# Editing a nanobody against an Hsp90 activator homolog

A surface of alanines, prolines and leucines, interspersed with polar and charged residues, poses a mixed chemical problem: a binder must cover nonpolar atoms without leaving buried polar groups unpaired. Here that surface spanned helices and loops of the Activator of Hsp90 ATPase homolog 1-like protein from Chitinophaga, and the binder was a nanobody. All structures and outcomes described here were computed, not measured.

Target sequence: MSTPGKTTGHTASQGWEIGVRRTFALSPAAAWETLFSQPILGIWLDNEANIAFQKGDTYTTASGITVTVTSVTEVKVIRMKWQQKGQADTSTLQIRVIPAKDKTTISFHHEWLANGAERESMKTYWTHVLDAIGHTLKG

Starting nanobody: QVQLVESGGGLVQVGGSLRLSCVVSGSVSSLGVMGWYRQAPGKRREMVADITSSGSPYYAGSVKGRFTISRDNAKKTSYLQMNNVKPEDTGVYYCRLLSGSLYWGQGTQVTVSS

The two are predicted to dock like this:
């Protein structure tokens, strides 16, 4: 029986959070280039995105999502603020490429989500993103 | 229409060498990640090597030190130099280009014999 007040996906250090990941047959450097180039960039962000993904860069998608890059370590991890249209609160998206033997794991981790409902919505979103990436990379 | 055409496959003796080429024909928006994959009978297609648009190569552990991937962007070509081949290198070798869209070649057979 869980302790009263403890909720899955909610931590003191990251708030409401979700992480999803999947392994692909790409090197870490190739996975990084692929994530931030079309067509894969269009799957998770925007088909018309024109952003260099350097610290301080900001971009607003056609659907009204604004991202602001807060830190980047090339071929490892990028962190960005994520704000949906009409919301005052921001969340943090982290994207990692993680070496996995001769493959690479791509990880989406979304922190400081507003509540459990948004967490479940973003879990569905990032899972769909990983499915779509997988279909695109298989051809 | 974009096509990837592999060449250079065939029969090679254990310990020998073989060079595969993959030529991209047609118009692409840019040459992105190029790669070589292989599929042995009864096994899944696996990565052998890939190389980023800037020329950074990466190798599967089973071929590191024996195979070299390179690219010539002016000729729209990638190469896989296979040295000191082993029986386990036998399979169909496919090139792949990720550039605006995903493209695969038709494959070229490599058979390593004793």
């Amino acid at each position: 029986m869980s302790t009263p007040g403890k909720t899955t996906g909610h931590t003191a250090s990251q708030g409401w959070e979700i992480g999803v990941r999947r392994t692909f047959a790409l090197s870490p450097a190739a996975a990084w280039e692929t994530l931030f180039s079309q067509p894969i960039l269009g799957i998770w962000l925007d088909n018309e995105a024109n952003i260099a993904f350097q610290k301080g860069d900001t971009y607003t998608t056609a659907s009204g999502i604004t991202v602001t890059v807060t830190s980047v370590t090339e071929v490892k991890v990028i962190r960005m603020k994520w704000q949906q249209k009409g919301q005052a609160d921001t969340s943090t998206l982290q994207i990692r490429v993680i070496p996995a033997k001769d493959k690479t794991t791509i990880s989406f981790h979304h922190e400081w989500l507003a509540n459990g409902a948004e967490r479940e919505s973003m879990k569905t979103y990032w899972t769909h993103v990983l499915d779509a990436i997988g279909h695109t990379l298989k051809g | 229409q974009v096509q990837l055409v592999e060449s250079g496959g065939g029969l090679v003796q254990v310990g020998g060498s073989l060079r595969l080429s993959c030529v991209v024909s047609g118009s692409v928006s840019s040459l992105g990640v190029m790669g070589w994959y292989r599929q042995a009978p009864g096994k899944r297609r696996e990565m052998v090597a890939d190389i980023t648009s800037s020329g950074s190569p990466y190798y599967a552990g089973s071929v590191k030190g024996r195979f070299t991937i390179s690219r010539d962007n002016a000729k729209k070509t990638s190469y896989l130099q296979m040295n000191n081949v082993k029986p386990e290198d036998t399979g169909v070798y496919y090139c792949r280009l990720l550039s605006g869209s995903l493209y695969w070649g038709q494959g070229t057979q490599v058979t390593v014999s004793s």

Numbering runs sequentially along each chain and follows no antibody scheme. Every edit was made in the binder, and each step was compared with the reference, the best design up to that point.

## 1. Y58F

Y58, in CDR2, lay against target S27 and P28 and hydrogen-bonded to the backbone of target K101. Predicted binding was improved, and this variant became the reference. F58 gave up the hydrogen bond, kept both packing partners and added target D102. The hydroxyl may have cost more to bury than its bond repaid.

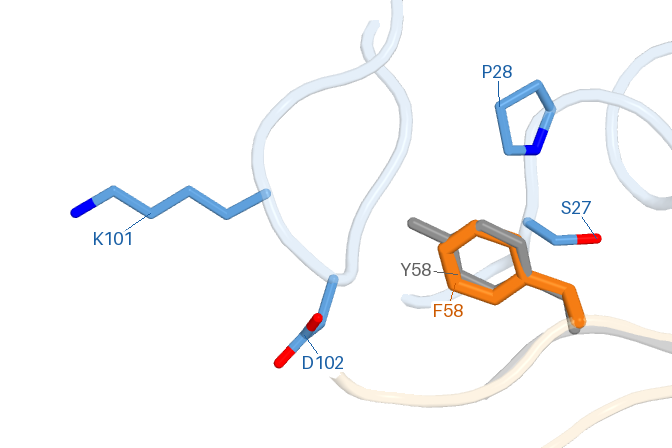
Y58F beside target S27, P28, K101 and D102, with the old side chain gray, the new one orange and target residues blue. Throughout, dashed lines are the polar contacts of just the one model drawn; the text goes by what most predictions agree on, which may be fewer bonds.

## 2. G100D/S101G

In CDR3, G100 grazed target Q38 and P39, while S101 made no lasting contact. The pair outperformed the reference in silico and was carried forward. D100 only brushed P39, and G101 stayed clear of the target. The contacts did not explain the gain, and neither edit could be credited alone.

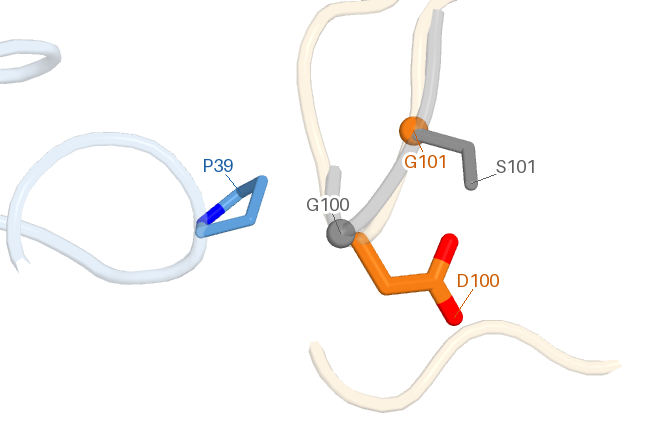
G100D/S101G with target P39.

## 3. F58E

The ring of F58 rested against target S27, P28 and D102. The calculation strongly disfavored glutamate here. E58 retained only S27, and binder M47 lost its contact with target L26. Glutamate probably covered the proline poorly while bringing a negative charge near D102.

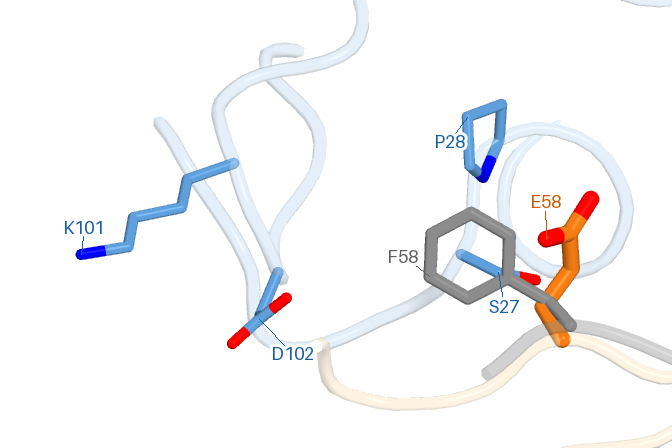
F58E with target S27, P28, K101 and D102.

## 4. S53K

S53, in CDR2, hydrogen-bonded to target E33 through both its backbone and its side chain. Predicted binding was reduced. K53 kept only the backbone bond and formed no salt bridge. Binder T52 gained contacts with target A30 and E33, but binder V33 lost E33. A short, well-placed hydroxyl apparently served this carboxylate better than a long, flexible cation.

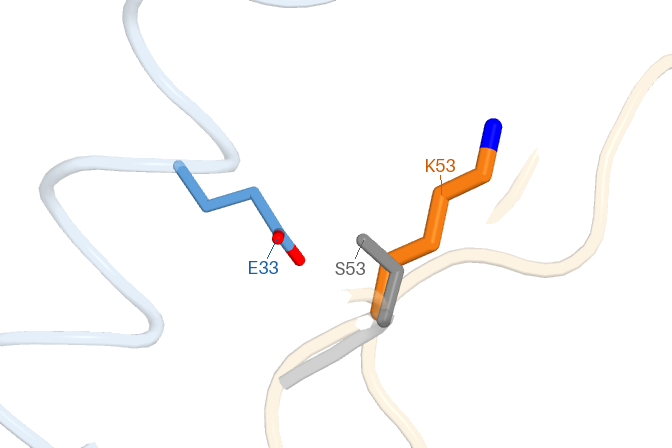
S53K with target E33.

## 5. V33P

V33, in CDR1, sat against target A30 and E33. Predicted binding was essentially unchanged, so valine stayed. P33 touched the same residues, and binder R96 gained a hydrogen bond to the backbone of target A25. Either compact nonpolar side chain seemed able to fill this space.

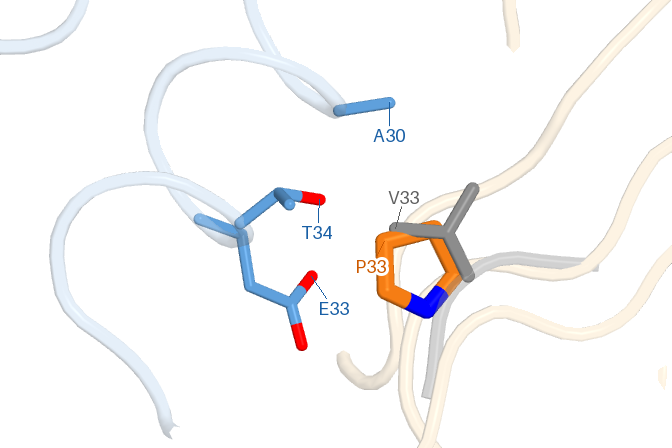
V33P with target A30, E33 and T34.

## 6. T52K

T52, in CDR2, leaned on target A29. The lysine variant underperformed badly in silico. It could not be placed reliably on the target, so its contacts were unknown. A long, charged side chain plausibly did not fit where threonine approached the helix.

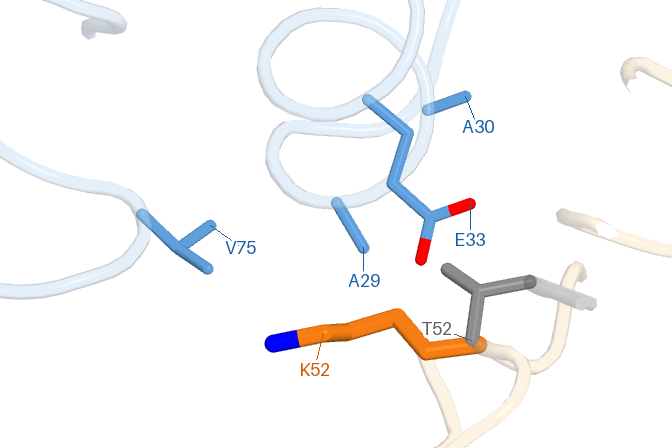
T52K with target A29, A30, E33 and V75.

## 7. D50I

D50, in CDR2, nestled against target S27 and hydrogen-bonded to both its backbone and its side chain. Predicted binding was sharply reduced. The nanobody adopted another pose, with I50 against target Q38. Isoleucine's side chain cannot accept hydrogen bonds, which suggested that the bonds to S27 had helped fix the original orientation.

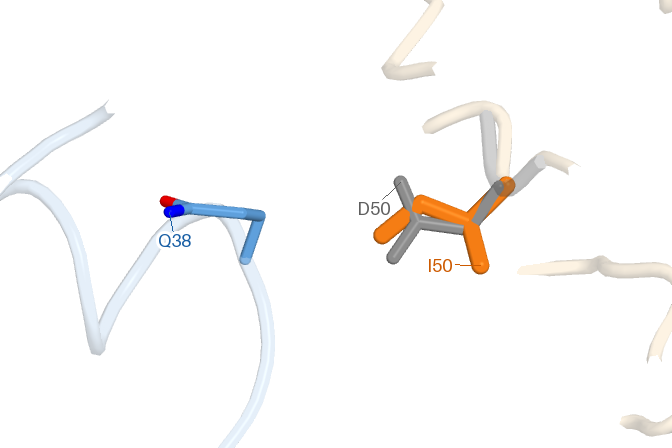
D50I with target Q38, the earlier binder superimposed on the variant's pose.

## 8. R96P

In the reference, R96 of CDR3 made only glancing contact with target A25, L26 and L137. Proline was disfavored by the calculation. P96 had no persistent target contact, and binder L98 lost target L137, although binder L102 gained T136. Proline restricts the backbone and lacks an amide hydrogen, so it may have disturbed the base of the loop as well as removing arginine's reach.

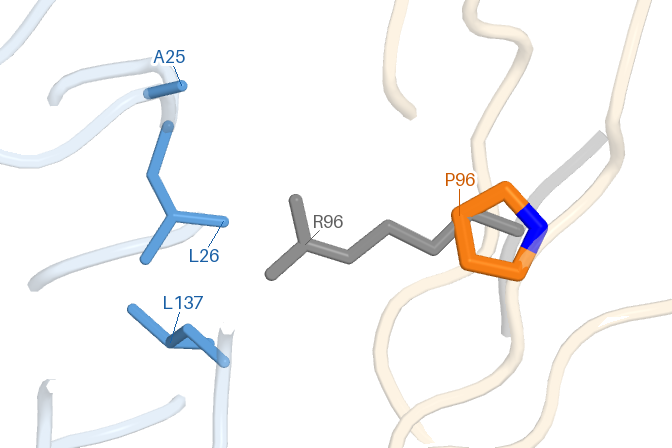
R96P with target A25, L26 and L137.

## 9. D100W

D100, in CDR3, just skimmed target P39. Tryptophan underperformed the reference by a wide margin in silico. W100 did settle against target Q38, so the contacts alone did not account for the loss. A bulky hydrophobic ring may have been ill suited to the edge of the interface.

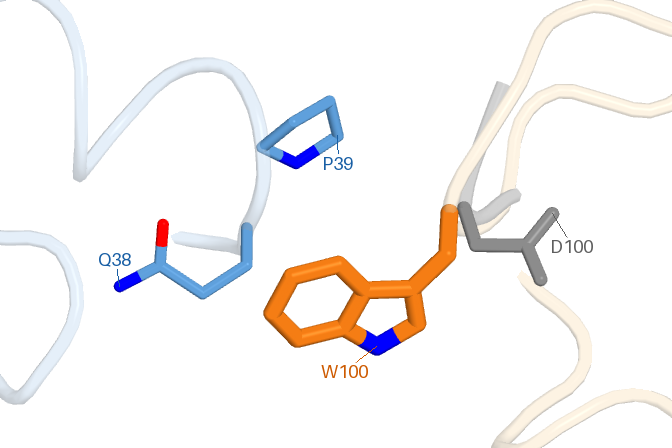
D100W with target Q38 and P39.

## 10. S53E/R96S

Binder S53 hydrogen-bonded to target E33, and binder R96 lightly touched target A25, L26 and L137. Together the edits greatly reduced predicted binding. In an altered pose, E53 formed a salt bridge with target R21 and contacted target I98, while S96 found no stable partner. Repulsion between E53 and target E33 could have destabilized the original pose, but the effects of the two edits could not be separated.

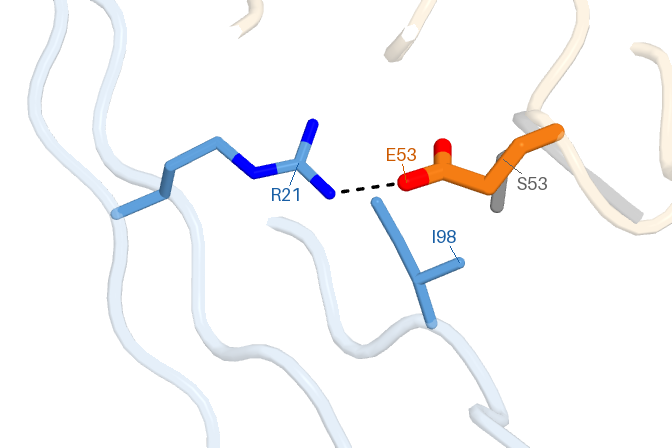
S53E with target R21 and I98, the earlier binder superimposed on the variant's pose.

## 11. F58Y

This edit returned the hydroxyl to F58, whose ring contacted target S27, P28 and D102. Tyrosine underperformed in silico. Y58 recovered the hydrogen bond to the backbone of target K101 but lost D102. The result agreed with step 1, now with a different CDR3: close ring packing appeared to be worth more than this bond.

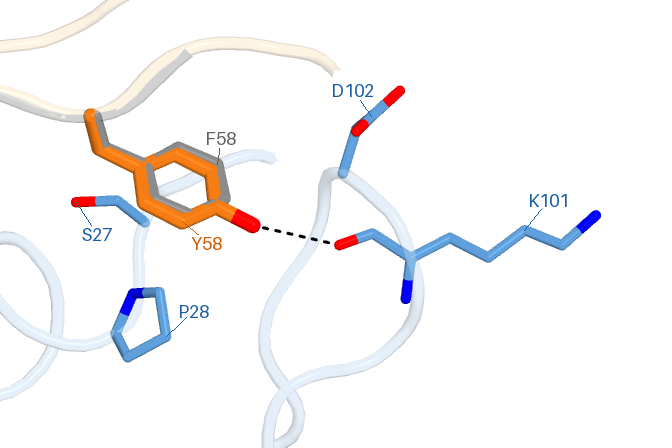
F58Y with target S27, P28, K101 and D102.

## 12. V33R/S53R

Binder V33 touched target A30 and E33, and binder S53 hydrogen-bonded to that same glutamate. The two arginines were heavily disfavored, and the calculation yielded no dependable pose. Although their charge complemented E33, their bulk may have crowded the helix. Neither could be blamed individually.

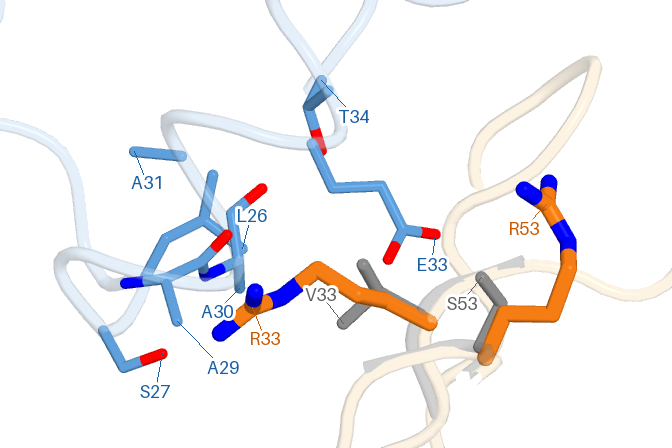
V33R/S53R laid onto the earlier design's pose, with target residues including A29, A30, E33 and T34.

## 13. S99G

S99, in CDR3, made only faint contact with target Q38 and P39. The calculation found little to choose between the two designs, and serine was retained. G99 skirted the same residues, suggesting that the serine side chain contributed little.

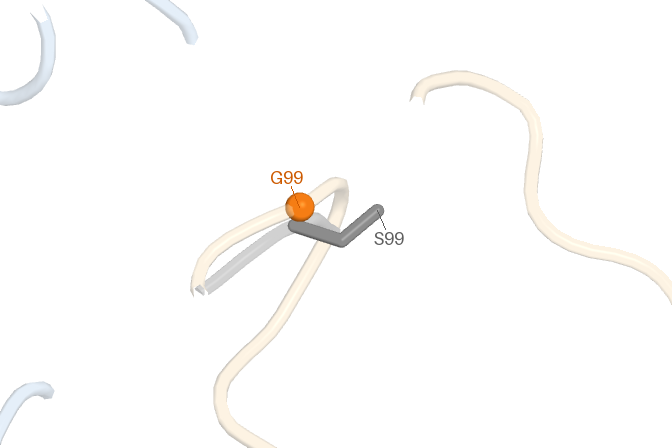
S99G, with no target residue near enough to be drawn.

## 14. L102V

Binder L102, in CDR3, lay along target L137, K138 and G139. Predicted binding was improved, and the valine variant became the reference. V102 contacted target T136 and L137, while framework W104 gained a hydrogen bond to the backbone of target K138. The shorter side chain may have let this part of the binder sit closer to the end of the helix.

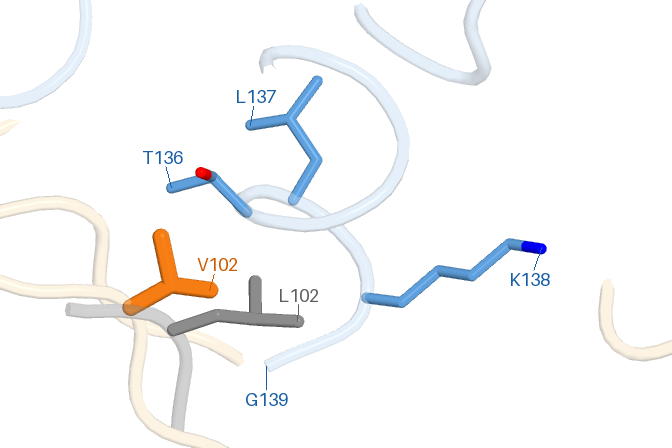
L102V with target T136, L137, K138 and G139.

## 15. L98F

L98, in CDR3, rested on target T34 and L137. Phenylalanine performed about as well in silico, so leucine stayed. F98 kept both partners and reached target L26, and the backbone of binder V33 gained a hydrogen bond to target E33. However, binder V102 lost target T136, and the gains and losses may have canceled.

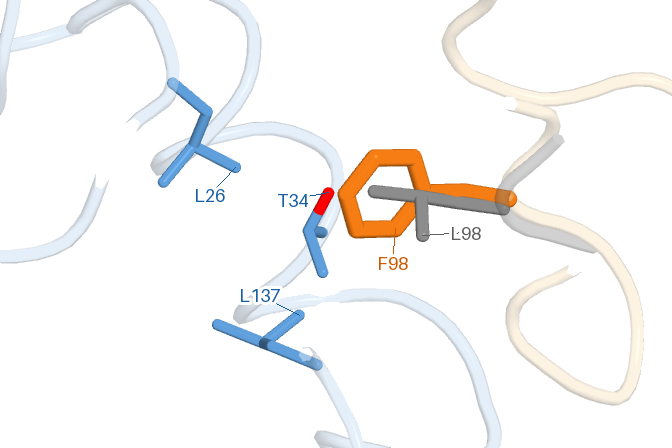
L98F with target L26, T34 and L137.

## The resulting design

The best design came from step 14 and carried Y58F/G100D/S101G/L102V. Its predicted binding was greatly improved over the start, and its interface was modelled with confidence.

Final nanobody: QVQLVESGGGLVQVGGSLRLSCVVSGSVSSLGVMGWYRQAPGKRREMVADITSSGSPFYAGSVKGRFTISRDNAKKTSYLQMNNVKPEDTGVYYCRLLSDGVYWGQGTQVTVSS

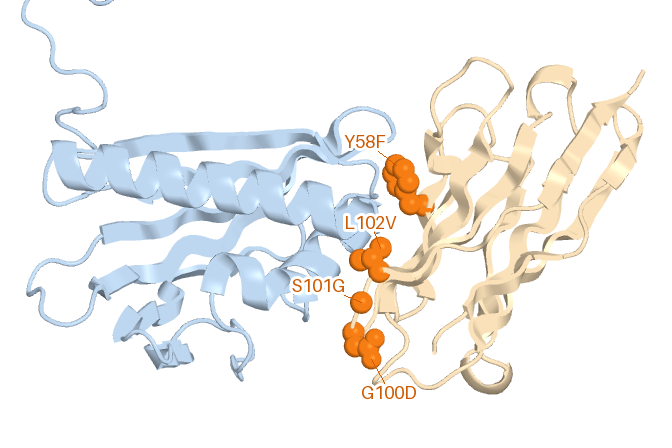
The whole final complex, with the target pale blue, the binder pale orange and side chains that differ from the start as orange spheres.

## What the predictions favored at this site

The predictions favored a close-fitting CDR2 with short polar anchors: binder D50 bonded to target S27, binder S53 bonded to target E33, and a small T52 against target A29. At binder position 58, phenylalanine over target P28 was preferred to tyrosine or glutamate. Position 33 accepted compact valine or proline.

In CDR3, they favored nonpolar side chains around target L137, with leucine or phenylalanine at 98 and valine over leucine at 102. Arginine was preferred to proline at 96, and D100/G101 was favored as a pair. Framework residues completed the modelled interface, though none was varied: Y37 and W104 bonded to the target backbone at A25 and K138, M47 touched target L26, and A60 and G61 met target D102.

The calculations argued against long, charged side chains facing the helix from target A29 to E33, isoleucine in place of the D50 anchor, and tryptophan at binder position 100. Neither a complementary charge nor an added contact was enough in itself to improve predicted binding.